# A minibinder on the helix and strand of a methyltransferase

The surface covered by this 80-residue minibinder was a helix and a neighboring strand of a class I SAM-dependent methyltransferase from Actinomycetes. The binder lay against it with a five-stranded sheet. All structures and outcomes here were computed, so the rankings describe predicted interface quality and were never checked at the bench.

Target sequence: MAGPADRIAWAVETMRVDPSDRVLEVGCGHGVAVTLIAEQLDGGRIVGVDRSPKMVAAAARRNAAFVESGVATFHCAELADLDLTGEFDKVLGIHVPVFARGEPARELAALRTRLTRGGLLFLSYQPLEPGHVPSIADRLSAVLNDNGFGVRNVAIADLPSGTTLCVTAEIA

Starting binder: LDIDIDELDGYERVNILYNRRKGVVYLSLRDEDGDYKAYKLPAKSKREVDRFVDKVGERFTLLLQSQSGHYFYYSDRRKR

Here is the predicted structure of the unmutated complex.
Amino acid sequence: MAGPADRIAWAVETMRVDPSDRVLEVGCGHGVAVTLIAEQLDGGRIVGVDRSPKMVAAAARRNAAFVESGVATFHCAELADLDLTGEFDKVLGIHVPVFARGEPARELAALRTRLTRGGLLFLSYQPLEPGHVPSIADRLSAVLNDNGFGVRNVAIADLPSGTTLCVTAEIA
Amino acid sequence: LDIDIDELDGYERVNILYNRRKGVVYLSLRDEDGDYKAYKLPAKSKREVDRFVDKVGERFTLLLQSQSGHYFYYSDRRKR
Repeated sequence: MAGPADRIAWAVETMRVDPSDRVLEVGCGHGVAVTLIAEQLDGGRIVGVDRSPKMVAAAARRNAAFVESGVATFHCAELADLDLTGEFDKVLGIHVPVFARGEPARELAALRTRLTRGGLLFLSYQPLEPGHVPSIADRLSAVLNDNGFGVRNVAIADLPSGTTLCVTAEIA
Repeated sequence: LDIDIDELDGYERVNILYNRRKGVVYLSLRDEDGDYKAYKLPAKSKREVDRFVDKVGERFTLLLQSQSGHYFYYSDRRKR
């Protein structure tokens, strides 16, 4: 896929976005994944959240046409303090540190209240060392299971940019 | 593979990632305290990896295999 980083494109591909999906990206950064998801929506919507005002401003600029049309919206917030109306069919997090190395109970509780019945959470990581992939997958699975989620799948690809994983989870 | 299957005894979780292109298995073992032991093992063929996975399956319960078939996540069935 030309233009976007191959790891971001791959993570979005694993989501199998439906045109009617209501999507949330936590830690949306510059909004590259938002662009890729919004391009697939017809009747659906995407919300991007990042704690950095600079990132949110950049993401909104990148996605200006989608913001104008109402397909995409952005919020500057900490994940644990999310105050969003509505529910989401799919939630994406790319390289969000708290899930892999923190204590994400508050964050996962917030996400759990925002998922629809049958909604899915996608957490994607590309560590510098591919040997870290199995332990990251294990840690993600453990914290998800401890916090009211079940792991549905662990996808792994050997991309040109590096070995990348995406854990798919659902409310247990 | 260059690992004795008995080295897995005492671990709660076994994670196996096979990179066929590079001919390597990344093995990660987690104990009950949440500590990891990791190995990077040369793998000469898919058949060698399949034999190892079969042996692990004799002692551990497969919780998940990736859709690609290259990642295996096991739980200890024999912990007391």

The target's helix ran from about Pro130 to Ala142, and its strand from Val151 to Asp158. Residues numbered 130 and above belong to the target, and all others named here belong to the binder. Each step made substitutions in the working design, the best sequence so far, and was compared with it.

## The start of the target helix

The first step, A38H/G57K, outperformed the starting design in silico by a wide margin. On the binder's third strand, Ala38 had made no lasting contact, whereas the longer His38 reached the target's His132. Position 57, in a binder helix, stayed off the interface, although lysine suits a helix better than glycine does. Elsewhere, Arg13 gained a salt bridge to the target's Asp138, while Asn15 lost its hydrogen bond there and Tyr26 left Pro134. The histidine contact was a plausible contributor, but neither substitution was tested alone. Both entered the working design.

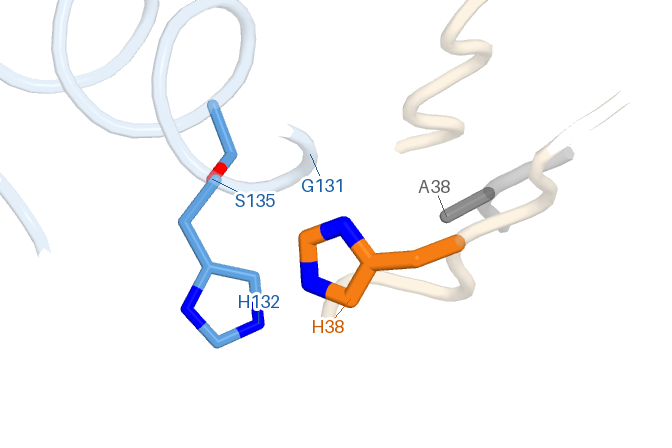
A38H beside the target's Gly131, His132 and Ser135, with the old side chain in gray, the new one in orange and target residues in blue. The close-ups each come from a single predicted structure, whose polar contacts are dashed; the description keeps to bonds found in a majority of the models.

V24I/S28A/E32K/Y71F ranked higher again. Ala28, on the second strand, gave up serine's hydrogen bond to the backbone of Gly131 but still sat against Pro134 and Ser135. On the fifth strand, Tyr71 had drifted off the target after the first step, and Phe71 now met Ile156, a natural partner for a nonpolar ring. Positions 24 and 32 made no stable contact before or after. His38 also added a hydrogen bond to Ser135, and Tyr36 one to the backbone of Arg139. The gain could not be assigned to any one substitution, and all four were carried forward.

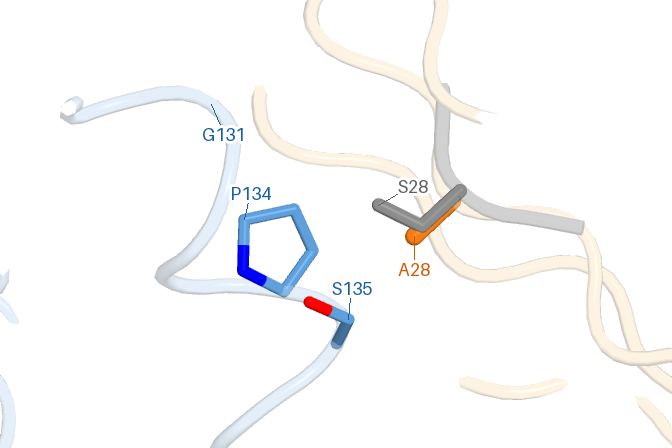
S28A with the target's Gly131, Pro134 and Ser135.

## The hydrophobic patch between helix and strand

L17F was computed to be unfavorable. From the binder's first strand, Leu17 had rested on Val133, Pro134 and Ile156, spanning the target's helix and strand. Phenylalanine kept these partners and added Thr163, while Arg13 stopped packing against Asp138. Touching more of the target did not help, perhaps because a rigid ring fitted the patch less comfortably than leucine.

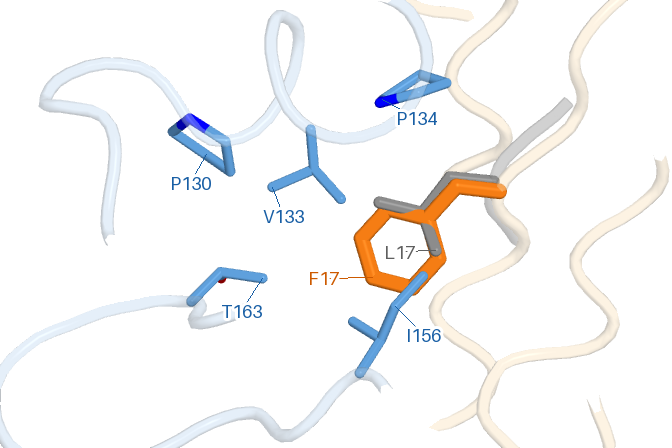
L17F among the target's Val133, Pro134, Ile156 and Thr163.

L17H/S66W/Q67S/S68V was far inferior by the score. His17 kept Ile156 and hydrogen-bonded to Asp158, but let go of Val133 and Pro134. On the fourth strand, Ser66 and Ser68 had hydrogen-bonded to the backbone of Val154 and Ile156, respectively. Both bonds vanished, with Trp66 leaning on Ile156 and Val68 out of contact. Position 67 only grazed the target in either form, and Arg21 lost a salt bridge to Asp158. The thinner hydrophobic contact and the lost hydrogen bonds could each have contributed.

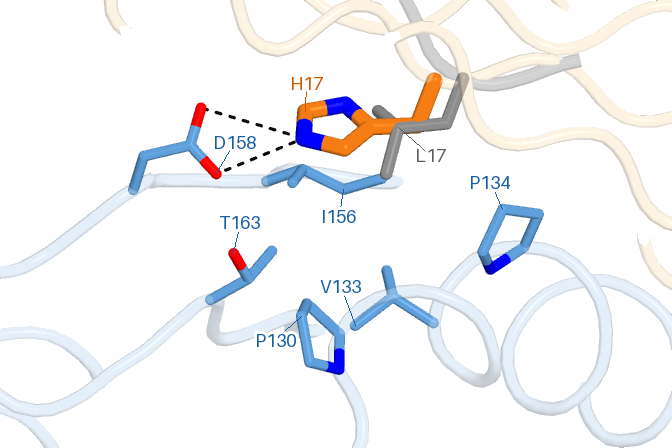
L17H with the target's Val133, Pro134, Ile156 and Asp158.

The smaller substitution L17V underperformed in silico. Valine still touched Pro134 and Ile156 but fell short of Val133. Tyr26, His70 and Phe72 picked up contacts, while Arg13 lost its packing on Asp138. The shorter reach may have cost something in this background, though the surrounding changes made the cause uncertain.

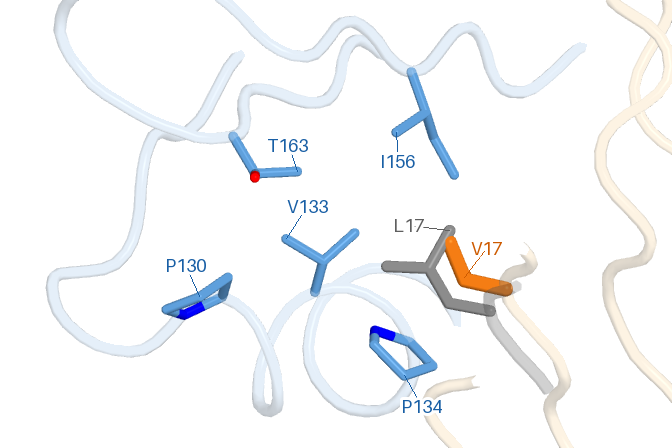
L17V facing the target's Val133, Pro134 and Ile156.

## Around Asp138

N15G/Y74R ranked lower than the working design. Asn15, on the first strand, had lain against Pro134 and Asp138 and hydrogen-bonded to the latter, whereas glycine merely brushed Pro134. Tyr74, on the fifth strand, had covered Ala137, Asp138 and Val154 and bonded to the backbone of Ala137. Arginine found no lasting partner there, despite the nearby acid. Phe71 took up Ala137 and Val154, apparently too little to offset the losses.

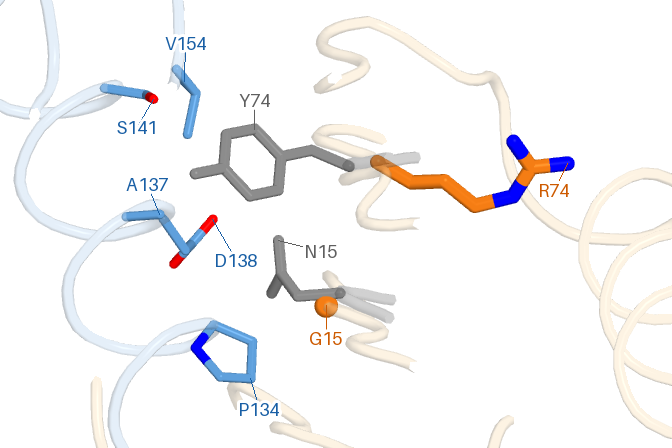
Y74R and N15G near the target's Pro134, Ala137, Asp138 and Val154.

The next step, R13H/N19T/F71L/Y74H, was also computed to be unfavorable, and the binder shifted on the target. His13 made a hydrogen bond to Asp138 in place of arginine's salt bridge. Thr19 lost asparagine's hydrogen bond to Asp158, Leu71 lost Ile156, and His74 ended up on Ile156, away from the helix. Leu64 and Ser66 both released Val154, and the binder's Asp76 came close to the like-charged Asp158. With so much rearranged, no single cause stood out.

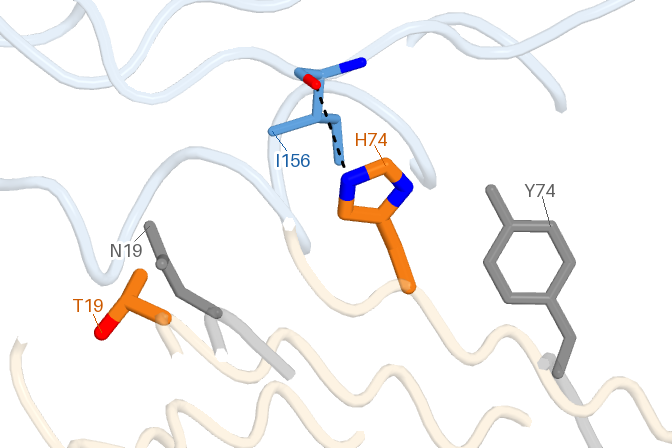
Y74H and N19T with the target's Ile156, the old binder laid onto the new pose.

N15V, on its own, was inferior by the score. Valine touched Pro134 and Asp138 as asparagine had, but could not donate a hydrogen bond to the carboxylate. Tyr36 also lost its bond to the backbone of Arg139, although Ser66 and Ser68 gained bonds along the target's strand. The result suggested that position 15 needed polarity as well as bulk.

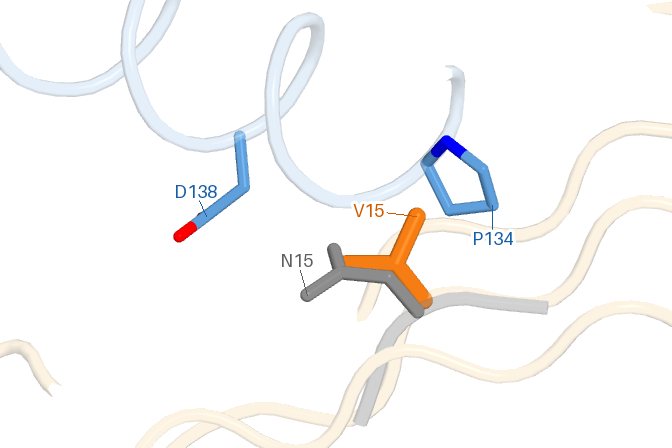
N15V against the target's Pro134 and Asp138.

## From the hydrophobic patch to Asp158

With L17D, the design ranked far lower, and no reliable binding pose was predicted. There were therefore no new contacts to inspect. In the old pose, a carboxylate would have faced Val133, Pro134 and Ile156, shedding water without finding a polar partner, which was a likely reason for the drop.

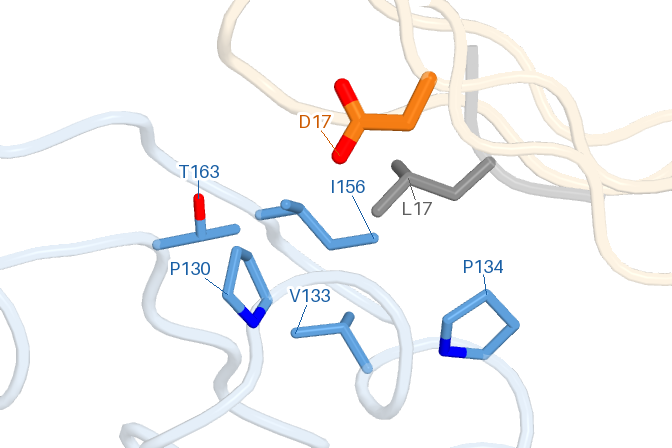
L17D with the target's Val133, Pro134 and Ile156.

K22S underperformed in silico. Lys22, in a binder loop, had only skimmed Asp158, and serine made no consistent contact. His70 settled against Ile156, Ala157 and Asp158, while Arg13 lost its packing on Asp138. These contacts explained little, though a positive charge near Asp158 may have helped even at a distance.

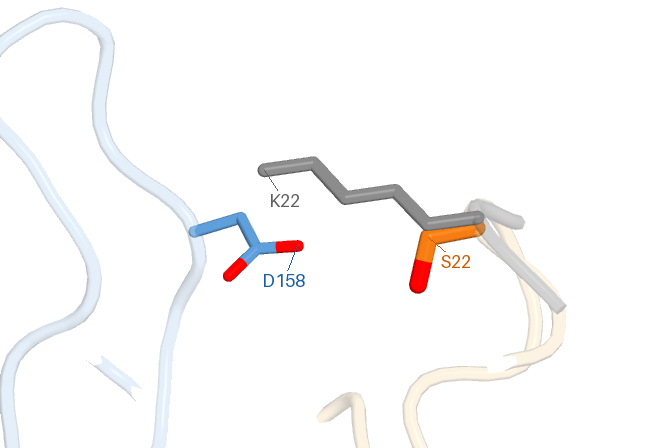
K22S near the target's Asp158.

N19D/Y26F likewise ranked lower. At the end of the first strand, Asn19 had hydrogen-bonded to Asp158, and aspartate turned that pairing into two neighboring negative charges. Phe26, on the second strand, covered Pro130 and Gly131 just as tyrosine had. His70 and Phe72 gained contacts with the target's strand. Charge repulsion was the likelier explanation, although the pair was never separated.

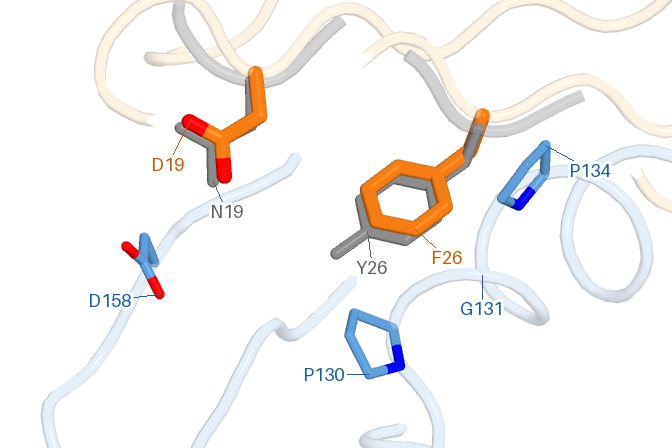
Y26F and N19D with the target's Pro130, Gly131, Pro134 and Asp158.

## The third and fifth binder strands

Y36E/F71S was computed to be strongly unfavorable, and the model could no longer place the binder with confidence. Tyr36 had lain on Ser135 and Asp138, with hydrogen bonds to Asp138 and the backbone of Arg139, while Phe71 had covered Ile156. The step removed both rings and put an acid where it would face Asp138. Either substitution could have been damaging.

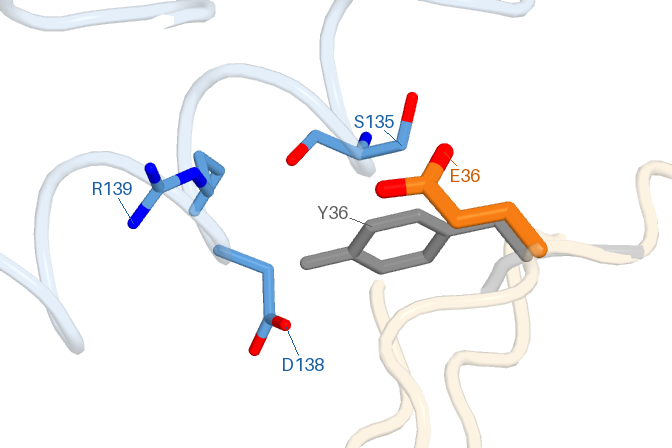
Y36E beside the target's Ser135, Asp138 and Arg139, the variant laid onto the earlier design's pose.

D76L proved superior by the score. Neither aspartate nor leucine at this fifth-strand position held a contact with the target, so the effect was presumably indirect. His70 gained a hydrogen bond to Asp158 and Phe71 extended onto Ala157 and Asp158, while Arg13 lost some packing on Asp138. Leucine may have steadied the strand, or removing a negative charge may have suited this acidic site. D76L joined the working design.

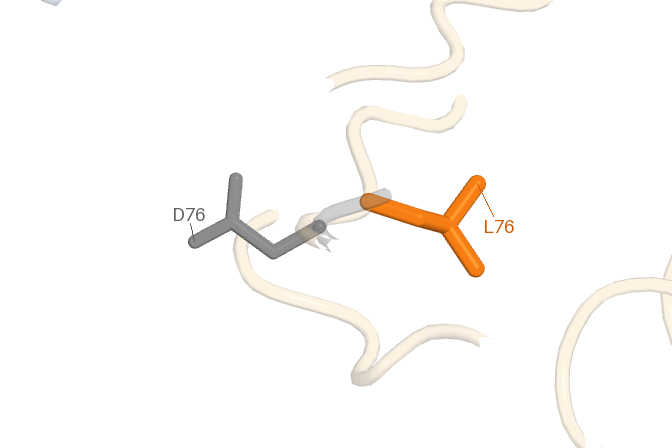
D76L, with no target residue close enough to be drawn.

## Across the face of the sheet

L17F/Y26F/R30Y/L64V underperformed badly in silico and yielded no trustworthy pose. The original residues had spanned the site: Leu17 on the hydrophobic patch, Tyr26 on Pro130 and Gly131, Arg30 in a salt bridge with Asp138, and Leu64 on Val154. L17F alone had been unfavorable earlier but had kept a pose, so the other substitutions, including loss of the arginine's charge, probably added to the damage.

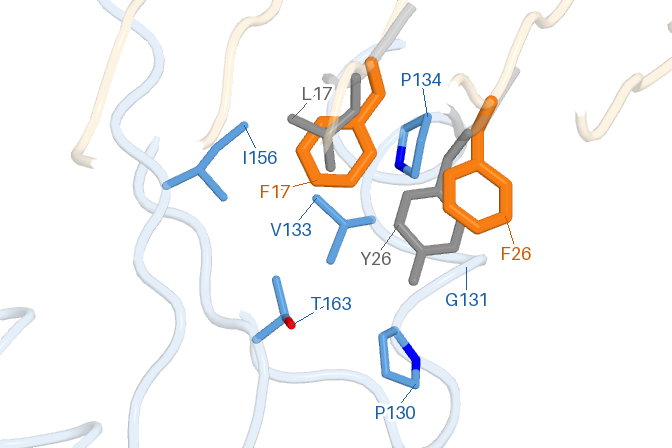
L17F and Y26F with the target's Pro130, Gly131, Val133, Pro134 and Ile156.

Y36W/S68A ranked much lower as well. Tryptophan still lay on Ser135 and Asp138, but made none of tyrosine's hydrogen bonds to Asp138 or to the backbone of Ser135 and Arg139. Ala68 lost serine's bond to the Ile156 backbone and its contact with Ala155, retaining only a light touch on Ile156. Both substitutions removed a hydroxyl, which suggested that these hydrogen bonds mattered, without showing which site mattered more.

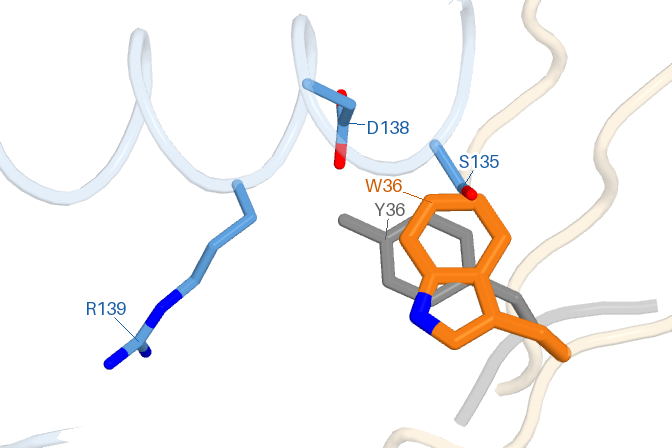
Y36W against the target's Ser135, Asp138 and Arg139.

L17V, retried with Leu76 present, was about level with the working design by the score. Valine again held Pro134 and Ile156 and missed Val133. Tyr26 gained Pro134 and Leu64 gained Asn153, while Tyr73 left Pro134 and His70 lost its bond to Asp158. The Val133 contact thus appeared dispensable in this background, but valine offered no advantage and Leu17 stayed.

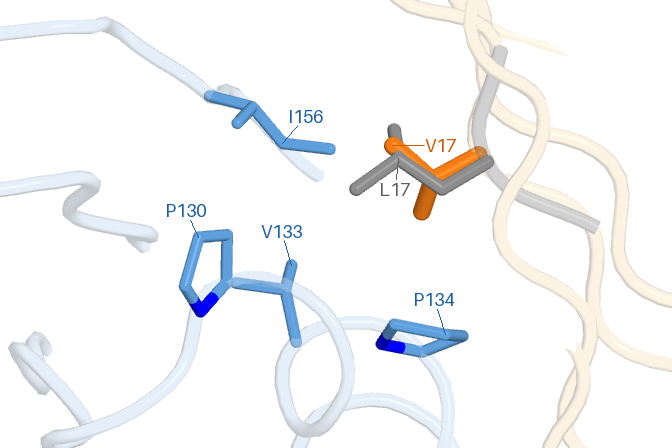
L17V with the target's Pro130, Val133, Pro134 and Ile156.

R30E was computed to be unfavorable. On the second strand, arginine's salt bridge with Asp138 gave way to a glutamate close to the same acid. Arg13 regained its packing on Asp138, which evidently did not compensate. As a lone substitution, this was good evidence that the predictions preferred a positive charge to a negative one here.

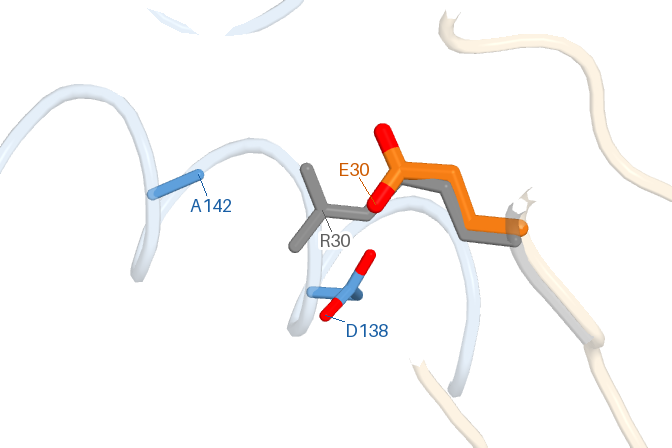
R30E near the target's Asp138 and Ala142.

## What the target wanted from a binder

The best design overall carried V24I/S28A/E32K/A38H/G57K/Y71F/D76L. It ranked far higher than the start and had a confidently predicted interface.

Final binder: LDIDIDELDGYERVNILYNRRKGIVYLALRDKDGDYKHYKLPAKSKREVDRFVDKVKERFTLLLQSQSGHFFYYSLRRKR

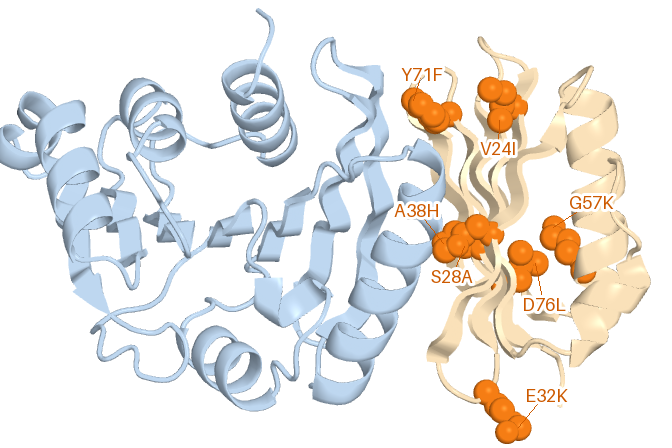
The whole final complex, with the target in pale blue, the binder in pale orange and side chains that differ from the start as orange spheres.

The predictions favored a nonpolar center with polar partners on either side. Over the target's Val133, Pro134 and Ile156, binder position 17 did best with a medium aliphatic side chain: leucine was dependable, valine at best equal, phenylalanine worse and aspartate far worse. Phe71, Tyr73 and Leu64 covered the adjoining surface around Ala137, Val154 and Ile156.

At the target's Asp138, the favored designs offered positive charges from Arg13 and Arg30 and hydrogen bonds from Asn15 and Tyr36. Asp158 was met by Asn19 and His70, with Lys22 also worth keeping. Ser66 and Ser68 supplied small hydroxyl-bearing side chains along the target's strand, while Tyr26, Ala28 and His38 covered the start of its helix. Several of these preferences rested only on combined substitutions and were correspondingly less certain.

The changes to avoid, by these predictions, were acids facing Asp138 or Asp158, a negative charge on the hydrophobic patch, and replacements that kept a side chain's packing while discarding its hydrogen bonds.